The target is a PemK/MazF family toxin from a type II toxin-antitoxin system of Ignatzschineria, possibly a single domain of the protein.

Target sequence: MAKGLRYQPKKGSILICDFSGNKVPEFNKKRPVLVLFKDRYNPKLVTVLPISSKKSFGNQAEFQVECPTPTDLDSAKSSYIKCNYITVVSIERLSLIKTYNAKGKINVMNKLDETRFQEAKEKVASWLKSYNIIYEPVRGF

Starting minibinder sequence: HRPPVDVEILPDRSIVIRLGEGVKHPSPEDLARAVRRAVARARRRARRRGEPAPLSERELQGPNLAQIIYAHQELRQ

Predicted starting complex, target first:
């Protein structure tokens, strides 16, 4: 049985996340994810974005970043980082992308290039601005 | 004793975060508790008024809104 990670992965890492136990229509399968940042308080938690082969359309389209398919760089298919699906997961759900199968070595992308990583961060920030989050001073508390 | 963070979801979909005195970075646990109370209050208000909930069901489920607020705090720098 594959074990999860024992350390928080670095930001920009691409890993496989096991979303098993979630209910449909939630993510409930193994899926690549991009690590955005480590959790400030719990060393077993990280914040991730799912990576999907399905392109978003309509009002969701602006919150995705196109990238090579992380599990097979020789694939002609693109993948899409979903910057509006922020998720906090246990590092125990994470594993390295397999680099081989019965047919031989697989070229994988286990770290996102800095340009796309910055684009993803910007799109997360843009999506968060769609929420009107107001910080009030202590007064009246 | 006052909680370190309070959250209010307004009918216009605004999310107001009120930090306790001297609190700069509420913990995810404190945020989750405040959000759960805020969601309950907002749902009760909407039912009383016969109005739809101010945010989507995904936003109101479990820890989702708390994760959004936490990410907002981490990225607003």
């Amino acid at each position: 049985m594959a074990k999860g990670l024992r350390y928080q992965p670095k930001k920009g890492s691409i890993l496989i996340c096991d979303f098993s136990g979630n209910k449909v229509p939630e993510f409930n399968k193994k899926r690549p994810v991009l690590v955005l940042f480590k959790d400030r308080y719990n060393p077993k938690l990280v914040t991730v974005l799912p990576i999907s082969s399905k392109k978003s359309f309509g009002n969701q389209a602006e919150f995705q970043v196109e990238c090579p398919t992380p599990t097979d760089l020789d694939s002609a298919k693109s993948s899409y980082i979903k910057c509006n699906y922020i998720t906090v997961v246990s590092i125990e759900r994470l594993s390295l992308i397999k680099t081989y199968n019965a047919k031989g070595k697989i070229n994988v992308m286990n770290k996102l290039d800095e340009t796309r990583f910055q684009e993803a961060k910007e799109k997360v920030a843009s999506w968060l601005k769609s929420y009107n989050i107001i910080y009030e001073p202590v007064r009246g508390f | 004793h006052r909680p370190p963070v309070d959250v209010e979801i307004l009918p216009d979909r605004s999310i107001v975060i009120r930090l306790g005195e001297g609190v700069k970075h509420p913990s995810p646990e404190d945020l989750a508790r405040a959000v759960r109370r805020a969601v309950a209050r907002a749902r009760r208000r909407a039912r009383r008024r016969g109005e739809p909930a101010p945010l989507s069901e995904r936003e109101l489920q479990g820890p989702n809104l708390a994760q959004i607020i936490y990410a907002h705090q981490e990225l607003r720098q």

All structures and outcomes here are computed predictions, and none has been tested experimentally.

## Design 1: I15→L and Q67→D

I15, on the binder's second strand, made backbone hydrogen bonds with target N132 and I134 and rested against I133. Q67, on the third helix, touched target V88 and hydrogen-bonded to its backbone.

With both mutations adopted, the binder was predicted to bind more tightly, and it became the parent. L15 preserved the strand contacts, while D67 kept both V88 interactions and also reached target T87. A closer helix fit may have helped, but the mutations' contributions could not be separated.

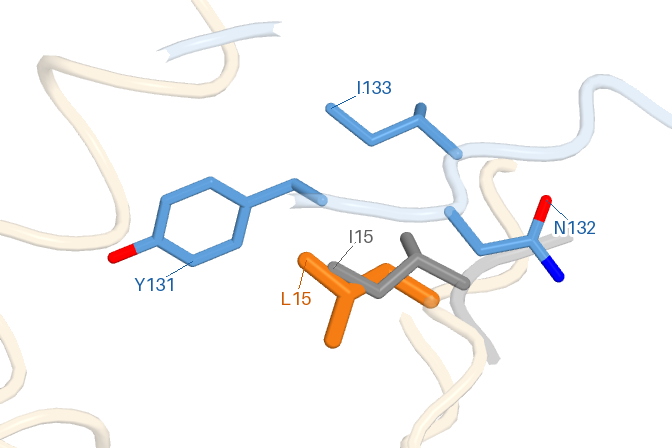
I15→L near target Y131, N132 and I133, with the old side chain gray, the new one orange and target residues blue. Each close-up shows one of several predicted models, with close polar atoms joined by dashes; a bond that most other predictions lack is treated as absent in the text.

## Design 2: D67→Q and H72→F

Binder D67 lay against target T87 and V88. H72, on the same helix, touched target I133 and Y135 and hydrogen-bonded to Y135.

Computationally, this variant bound unfavorably compared with the parent, which was kept. Q67 retained only T87. F72 added packing against target L128, but phenylalanine cannot make histidine's hydrogen bond. Either loss may have outweighed the extra packing.

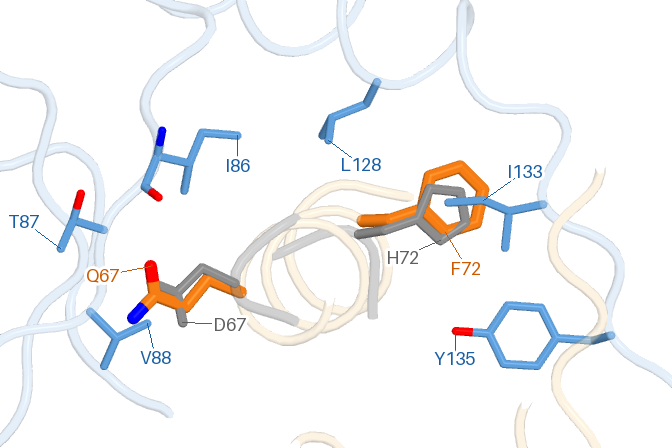
H72→F and D67→Q near target T87, V88, L128, I133 and Y135.

## Design 3: L15→H

Binder L15 paired with the target strand and packed against I133.

The predicted binding outlook for L15→H was strongly negative, so leucine stayed. Histidine kept the backbone hydrogen bonds and even touched target Y131, so lost contacts did not explain the result. A polar ring may be costly to bury beside I133.

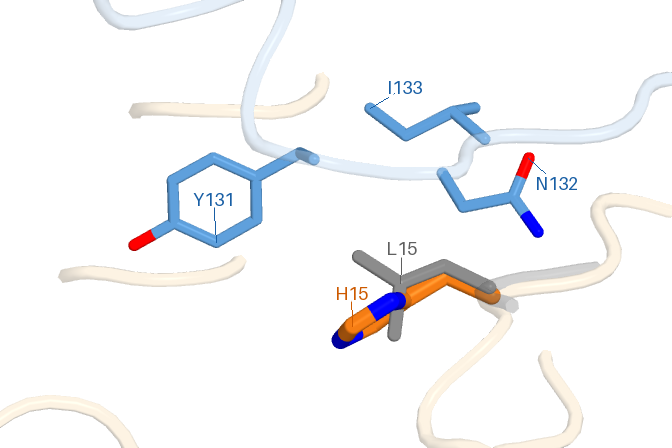
L15→H near target Y131, N132 and I133.

## Design 4: H25→W

H25, in a binder loop, rested against target Y41.

The H25→W variant was expected to bind less avidly than the parent and was dropped. Tryptophan touched target Y41 and Y135, and binder L19 and E21 gained backbone bonds to target V138. However, binder L65 lost target Y131, and binder E74 lost a hydrogen bond to target R40. The larger ring may have shifted the whole fit.

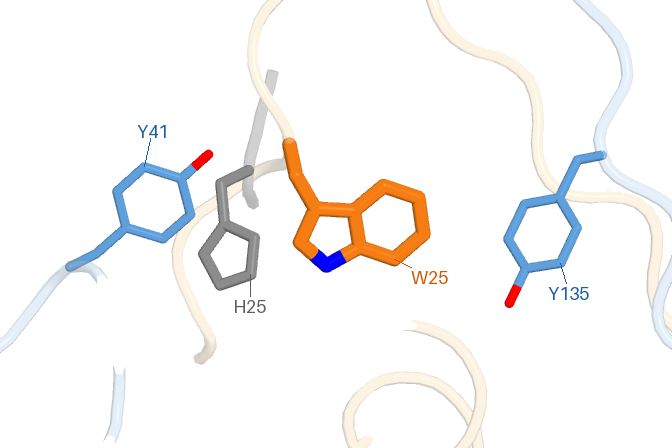
H25→W near target Y41 and Y135.

## Design 5: R2→Y and H25→G

R2, near the binder's N-terminus, packed against target F141, while binder H25 lay on target Y41.

The computed binding call for the pair was a loss, leaving the parent in place. Y2 found no stable partner, and G25, lacking a side chain, only grazed Y41. Lost packing at either site was a plausible cause.

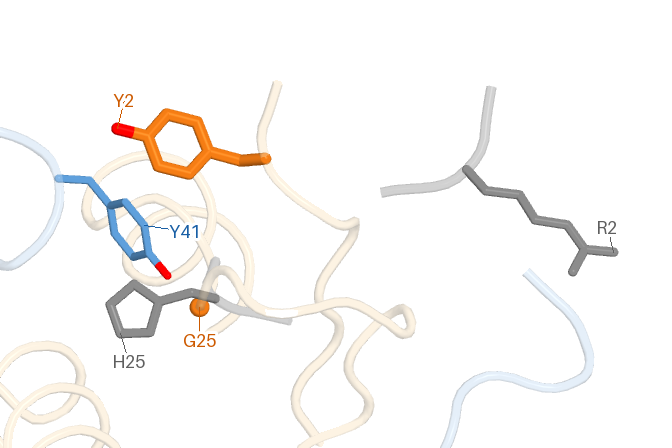
R2→Y and H25→G with target Y41, the old binder superimposed on the new pose.

## Design 6: A71→V

A71, on the binder's third helix, scarcely reached target F37 and I86.

Once A71→V was adopted, the binder was predicted to bind more tightly, making this the new parent. Valine packed against both residues. Its two additional methyl groups probably filled a hydrophobic gap that alanine had left open.

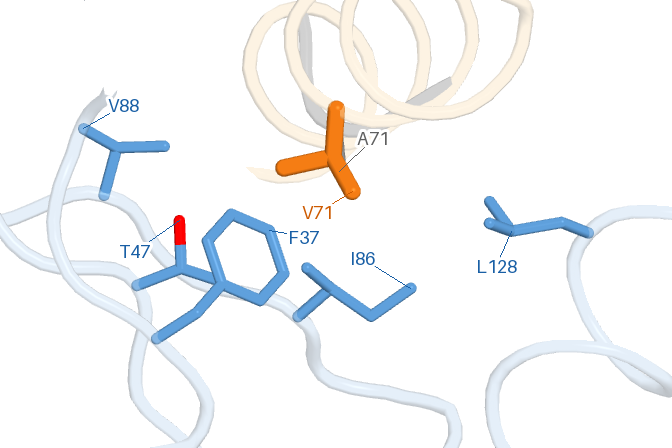
A71→V near target F37, T47, I86, V88 and L128.

## Design 7: R18→W and H72→D

R18, on the binder's second strand, formed a salt bridge with target E136. Binder H72 sat among target L128, I133 and Y135, hydrogen-bonding to the tyrosine.

Computationally, the variant bound very unfavorably compared with the parent and was discarded. It could not be placed reliably on the target, so its contacts were unknown. Tryptophan could not form the salt bridge, and aspartate brought charge to a largely hydrophobic patch; either might have contributed.

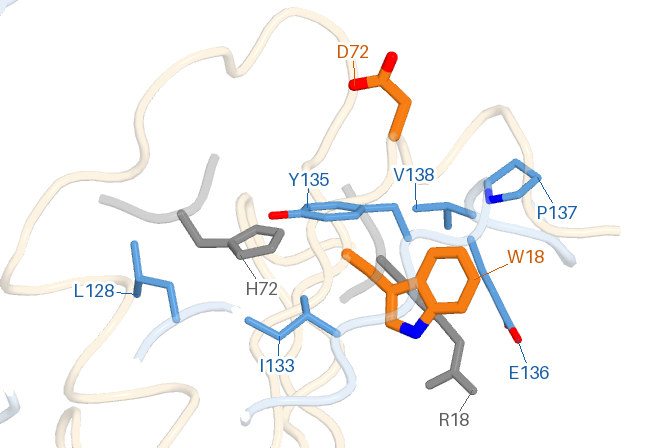
H72→D and R18→W near target L128, I133, Y135 and E136, the variant superimposed on the parent's pose.

## Design 8: Y70→W

Y70, on the binder's third helix, hydrogen-bonded to target D39 and packed against D39 and V88.

The predicted outlook for Y70→W was strongly negative, and tyrosine was retained. Tryptophan made the same kinds of contact with the same partners, leaving the drop unexplained. The site may depend on tyrosine's particular shape and hydroxyl position.

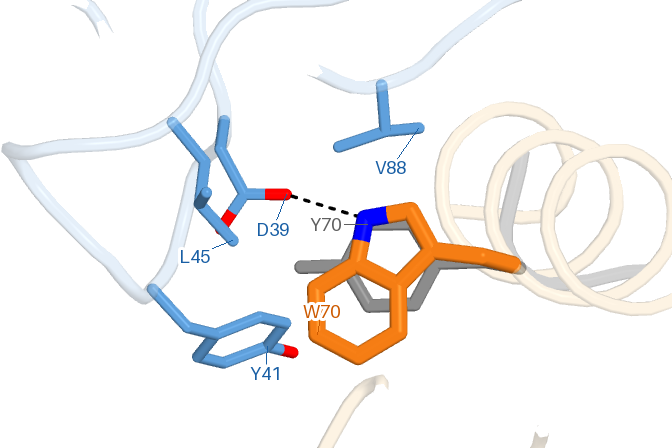
Y70→W near target D39, Y41, L45 and V88.

## Design 9: E74→D

Binder E74, on the third helix, touched target R40 and Y41 and hydrogen-bonded to the R40 backbone, but sat near the like-charged target D39.

The E74→D variant was expected to bind about as well as the parent and was not adopted. The shorter aspartate lost the favorable contacts yet remained near D39, suggesting that those contacts contributed little.

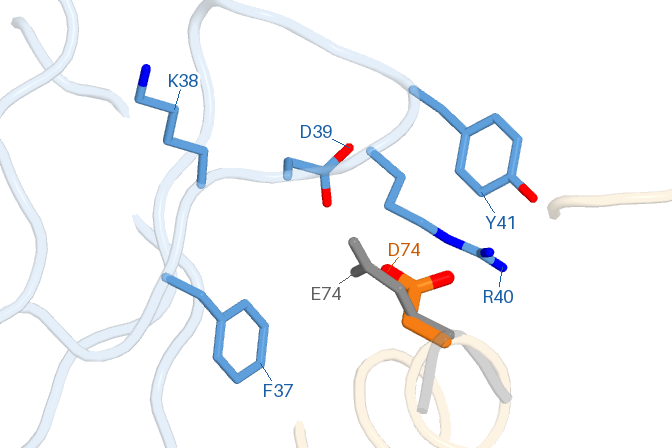
E74→D near target D39, R40 and Y41.

## Design 10: L15→I and D67→N

In the parent, binder L15 touched target Y131 and I133, and binder D67 held target T87 and V88.

The computed call was a large loss of binding, so neither mutation was kept. I15 preserved strand pairing but lost Y131. N67, similar to aspartate in size but uncharged, lost both its packing and its hydrogen bond with V88. Either mutation could have been responsible.

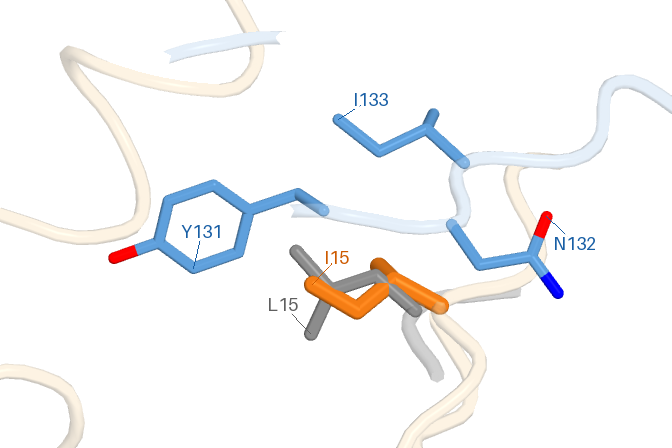
L15→I near target Y131, N132 and I133.

## Design 11: Y70→M

Binder Y70 lay against target D39 and V88, with a hydrogen bond to D39.

With Y70→M in place, the binder was predicted to bind far more loosely, and the parent stood. Methionine only brushed both residues and lost the hydrogen bond. Together with the tryptophan result, this suggested that hydrophobic bulk could not replace tyrosine's specific fit.

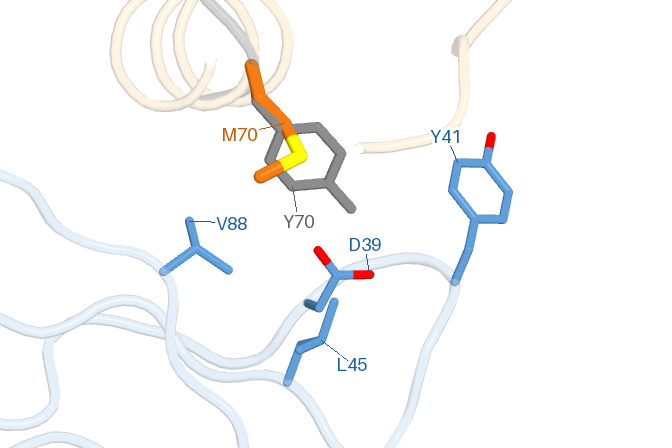
Y70→M near target D39, Y41, L45 and V88.

## Design 12: E74→I and L75→G

Binder E74 touched target R40 and Y41 close to D39, and its helix neighbor L75 packed against target F37.

Computationally, this variant bound comparably to the parent, which remained unchanged. I74 kept only Y41, and G75 made no lasting contact. This end of the helix appeared tolerant, although relief of the repulsion from D39 could have masked a cost.

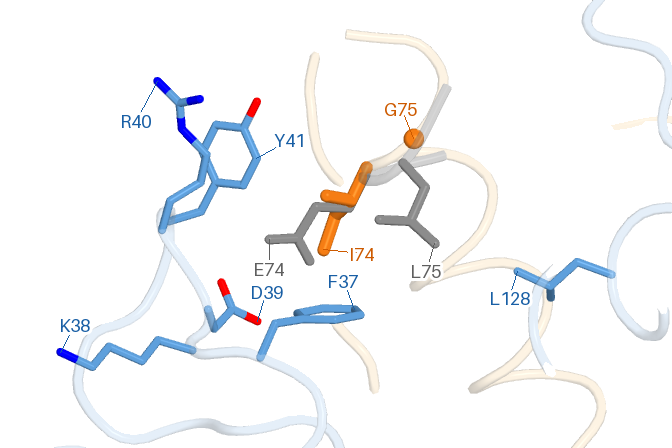
E74→I and L75→G near target F37, D39, R40 and Y41.

## Design 13: L19→M and R76→D

L19, on the binder's second strand, grazed target E136 and V138. R76, at the end of the third helix, rested on target Y135.

The predicted binding outlook was neutral, and neither mutation was carried forward. M19 brushed target F141, while D76 kept only a faint contact with Y135. Both positions seemed peripheral, given that even a charge reversal was tolerated.

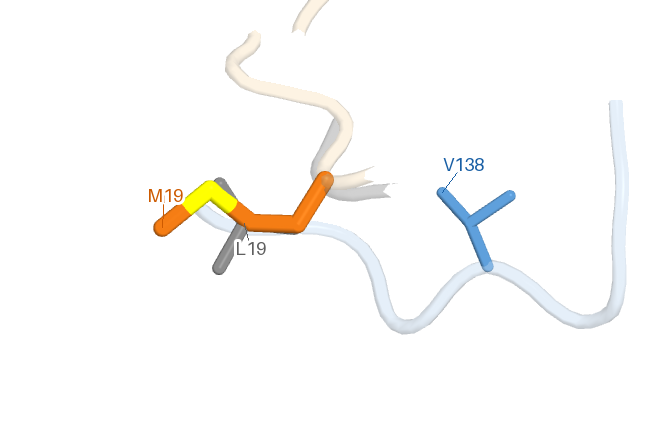
L19→M near target V138.

## Design 14: R2→K and D67→T

Binder R2 lightly touched target G140 and F141. Binder D67 packed against target T87 and V88 and bonded to the V88 backbone.

This variant was expected to bind far less avidly than the parent and was set aside. K2 had no consistent contact, and T67 touched target I86 and T87 but lost V88. Position 67 was the likelier cause, since every variant replacing its aspartate lost V88 and fared worse, though each carried a second mutation.

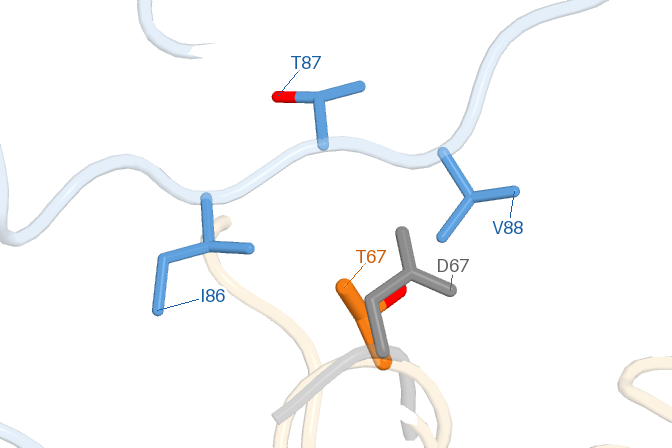
D67→T near target I86, T87 and V88.

## Design 15: S14→T and A32→L

S14, on the binder's second strand, touched and hydrogen-bonded to target N132. A32, on the first helix, had no steady contact with the target.

The computed binding call was a gain, and this design became the parent. T14 kept the hydrogen bond and added packing against target I134, while binder D67 gained a salt bridge to target K23. Threonine's extra methyl and preference for strands may have helped. L32 stayed off the interface but could have contributed through the binder's fold.

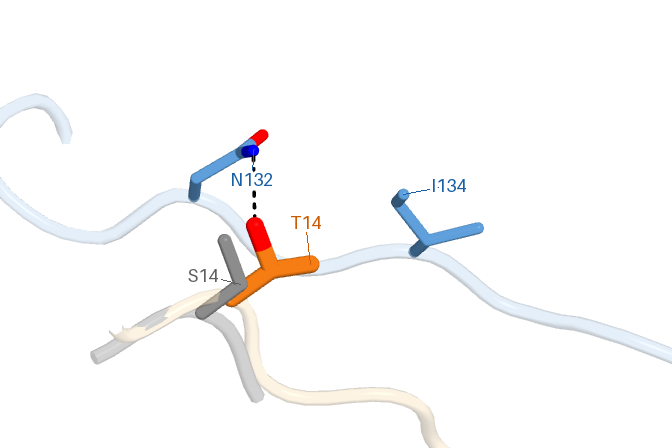
S14→T near target N132 and I134.

## Design 16: Y70→E

Binder Y70 still hydrogen-bonded to target D39 and packed against D39 and V88.

With Y70→E introduced, the binder was predicted to bind far more loosely, so tyrosine stayed. No dependable arrangement of the complex emerged. Glutamate removed the ring that the site seemed to require and probably also repelled D39.

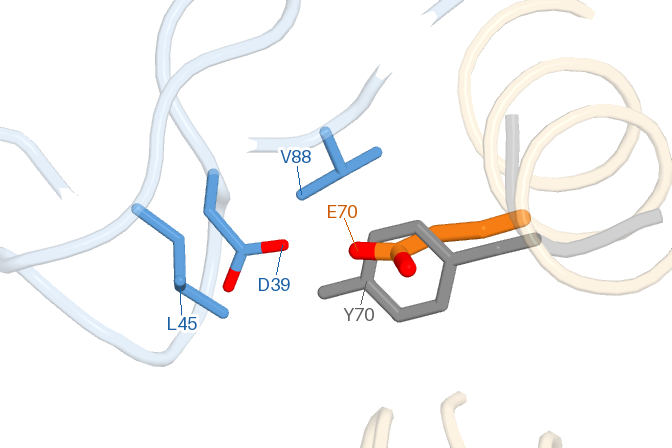
Y70→E near target D39, L45 and V88.

## Design 17: G20→R and I68→V

G20, in a binder loop, grazed target V138. I68, on the third helix, packed against target Y131.

Computationally, the variant bound comparably to the parent and was not kept. R20 reached target F141 without evident benefit. V68 retained Y131, suggesting that a slightly smaller hydrophobic side chain sufficed.

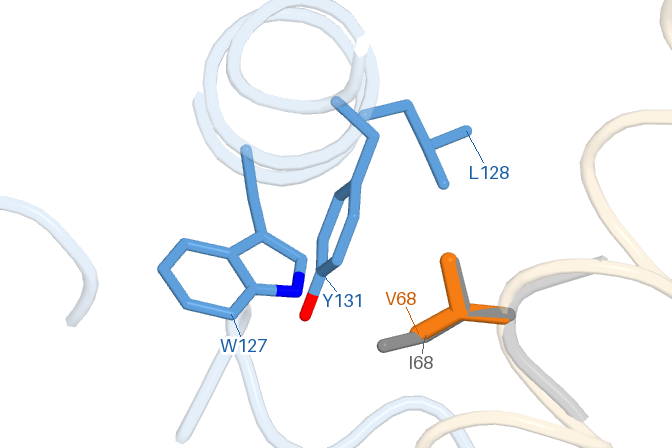
I68→V near target W127, L128 and Y131.

## Design 18: G20→R and Q61→T

Binder G20 lay at the edge of target V138, while Q61, on the second helix, had no stable target partner.

The predicted binding outlook was negative, and the parent was retained. R20 only skimmed V138, T61 stayed clear of the target, and binder D67 lost its salt bridge to target K23. Because G20→R had been tolerated alongside I68→V, an indirect effect of Q61→T was plausible but unproven.

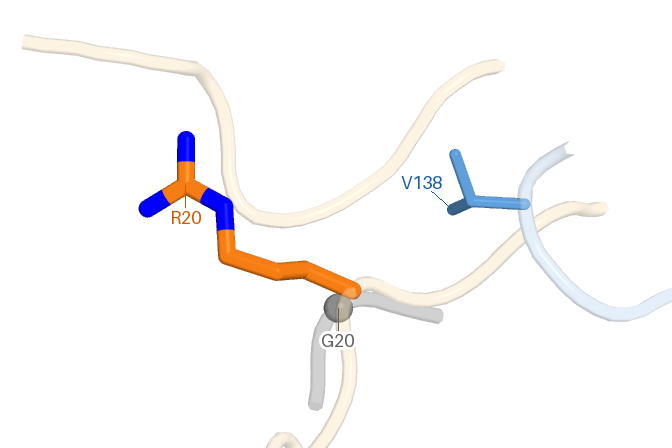
G20→R near target V138.

## Design 19: R18→H and I68→V

Binder R18 packed against and formed a salt bridge with target E136, and binder I68 touched target Y131.

The variant was expected to bind about as well as the parent and was not adopted. V68 again kept Y131, whereas H18 hardly reached E136. The salt bridge thus appeared dispensable, pointing toward H72→D as the problem in design 7, though tryptophan at 18 could not be ruled out.

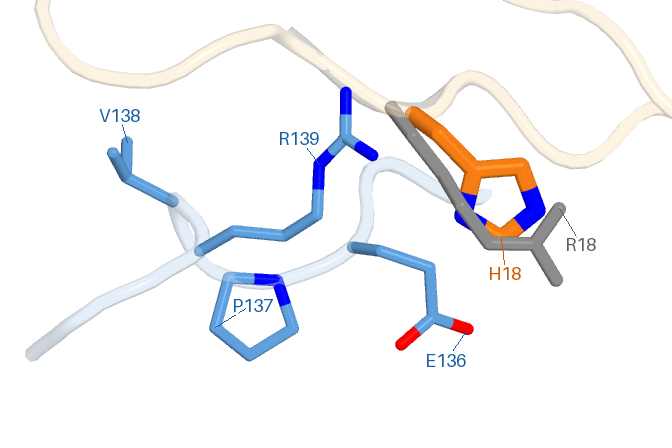
R18→H near target E136, P137, V138 and R139.

## What this target wants from a binder

Design 15 was the best overall, with a confidently modelled interface and far better predicted binding than the start. It carried S14→T, I15→L, A32→L, Q67→D and A71→V.

Final sequence: HRPPVDVEILPDRTLVIRLGEGVKHPSPEDLLRAVRRAVARARRRARRRGEPAPLSERELQGPNLADIIYVHQELRQ

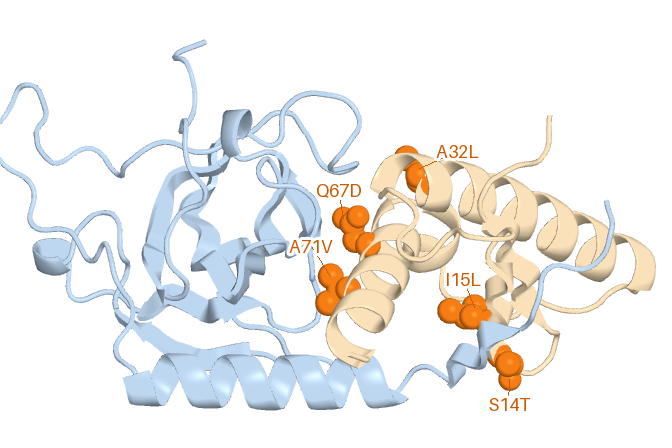
The final complex, with the target pale blue, the binder pale orange and side chains that differ from the start as orange spheres.

The predictions favored an interface built on two binder elements. The second strand paired through L15 and I17 with target N132, I134 and E136. It did best with leucine at 15, beside target I133, and threonine at 14, although threonine was never tried alone.

On the third helix, the clearest preferences were for tyrosine at 70, against target D39 and V88, and hydrophobic valine at 71, against target F37 and I86. Evidence from paired mutations also favored aspartate at 67, near target K23 and V88, and histidine at 72, hydrogen-bonded to target Y135. Isoleucine or valine served at 68, while binder positions 19 and 74 to 76 appeared forgiving, as did histidine at 18.

The predictions argued against replacing binder Y70, putting histidine at 15, or enlarging H25 to tryptophan, and less directly against glycine at 25 or an acid at 72. Additional contacts alone did not ensure better predicted binding; the favored side chains seemed to match the shape and polarity of their sites.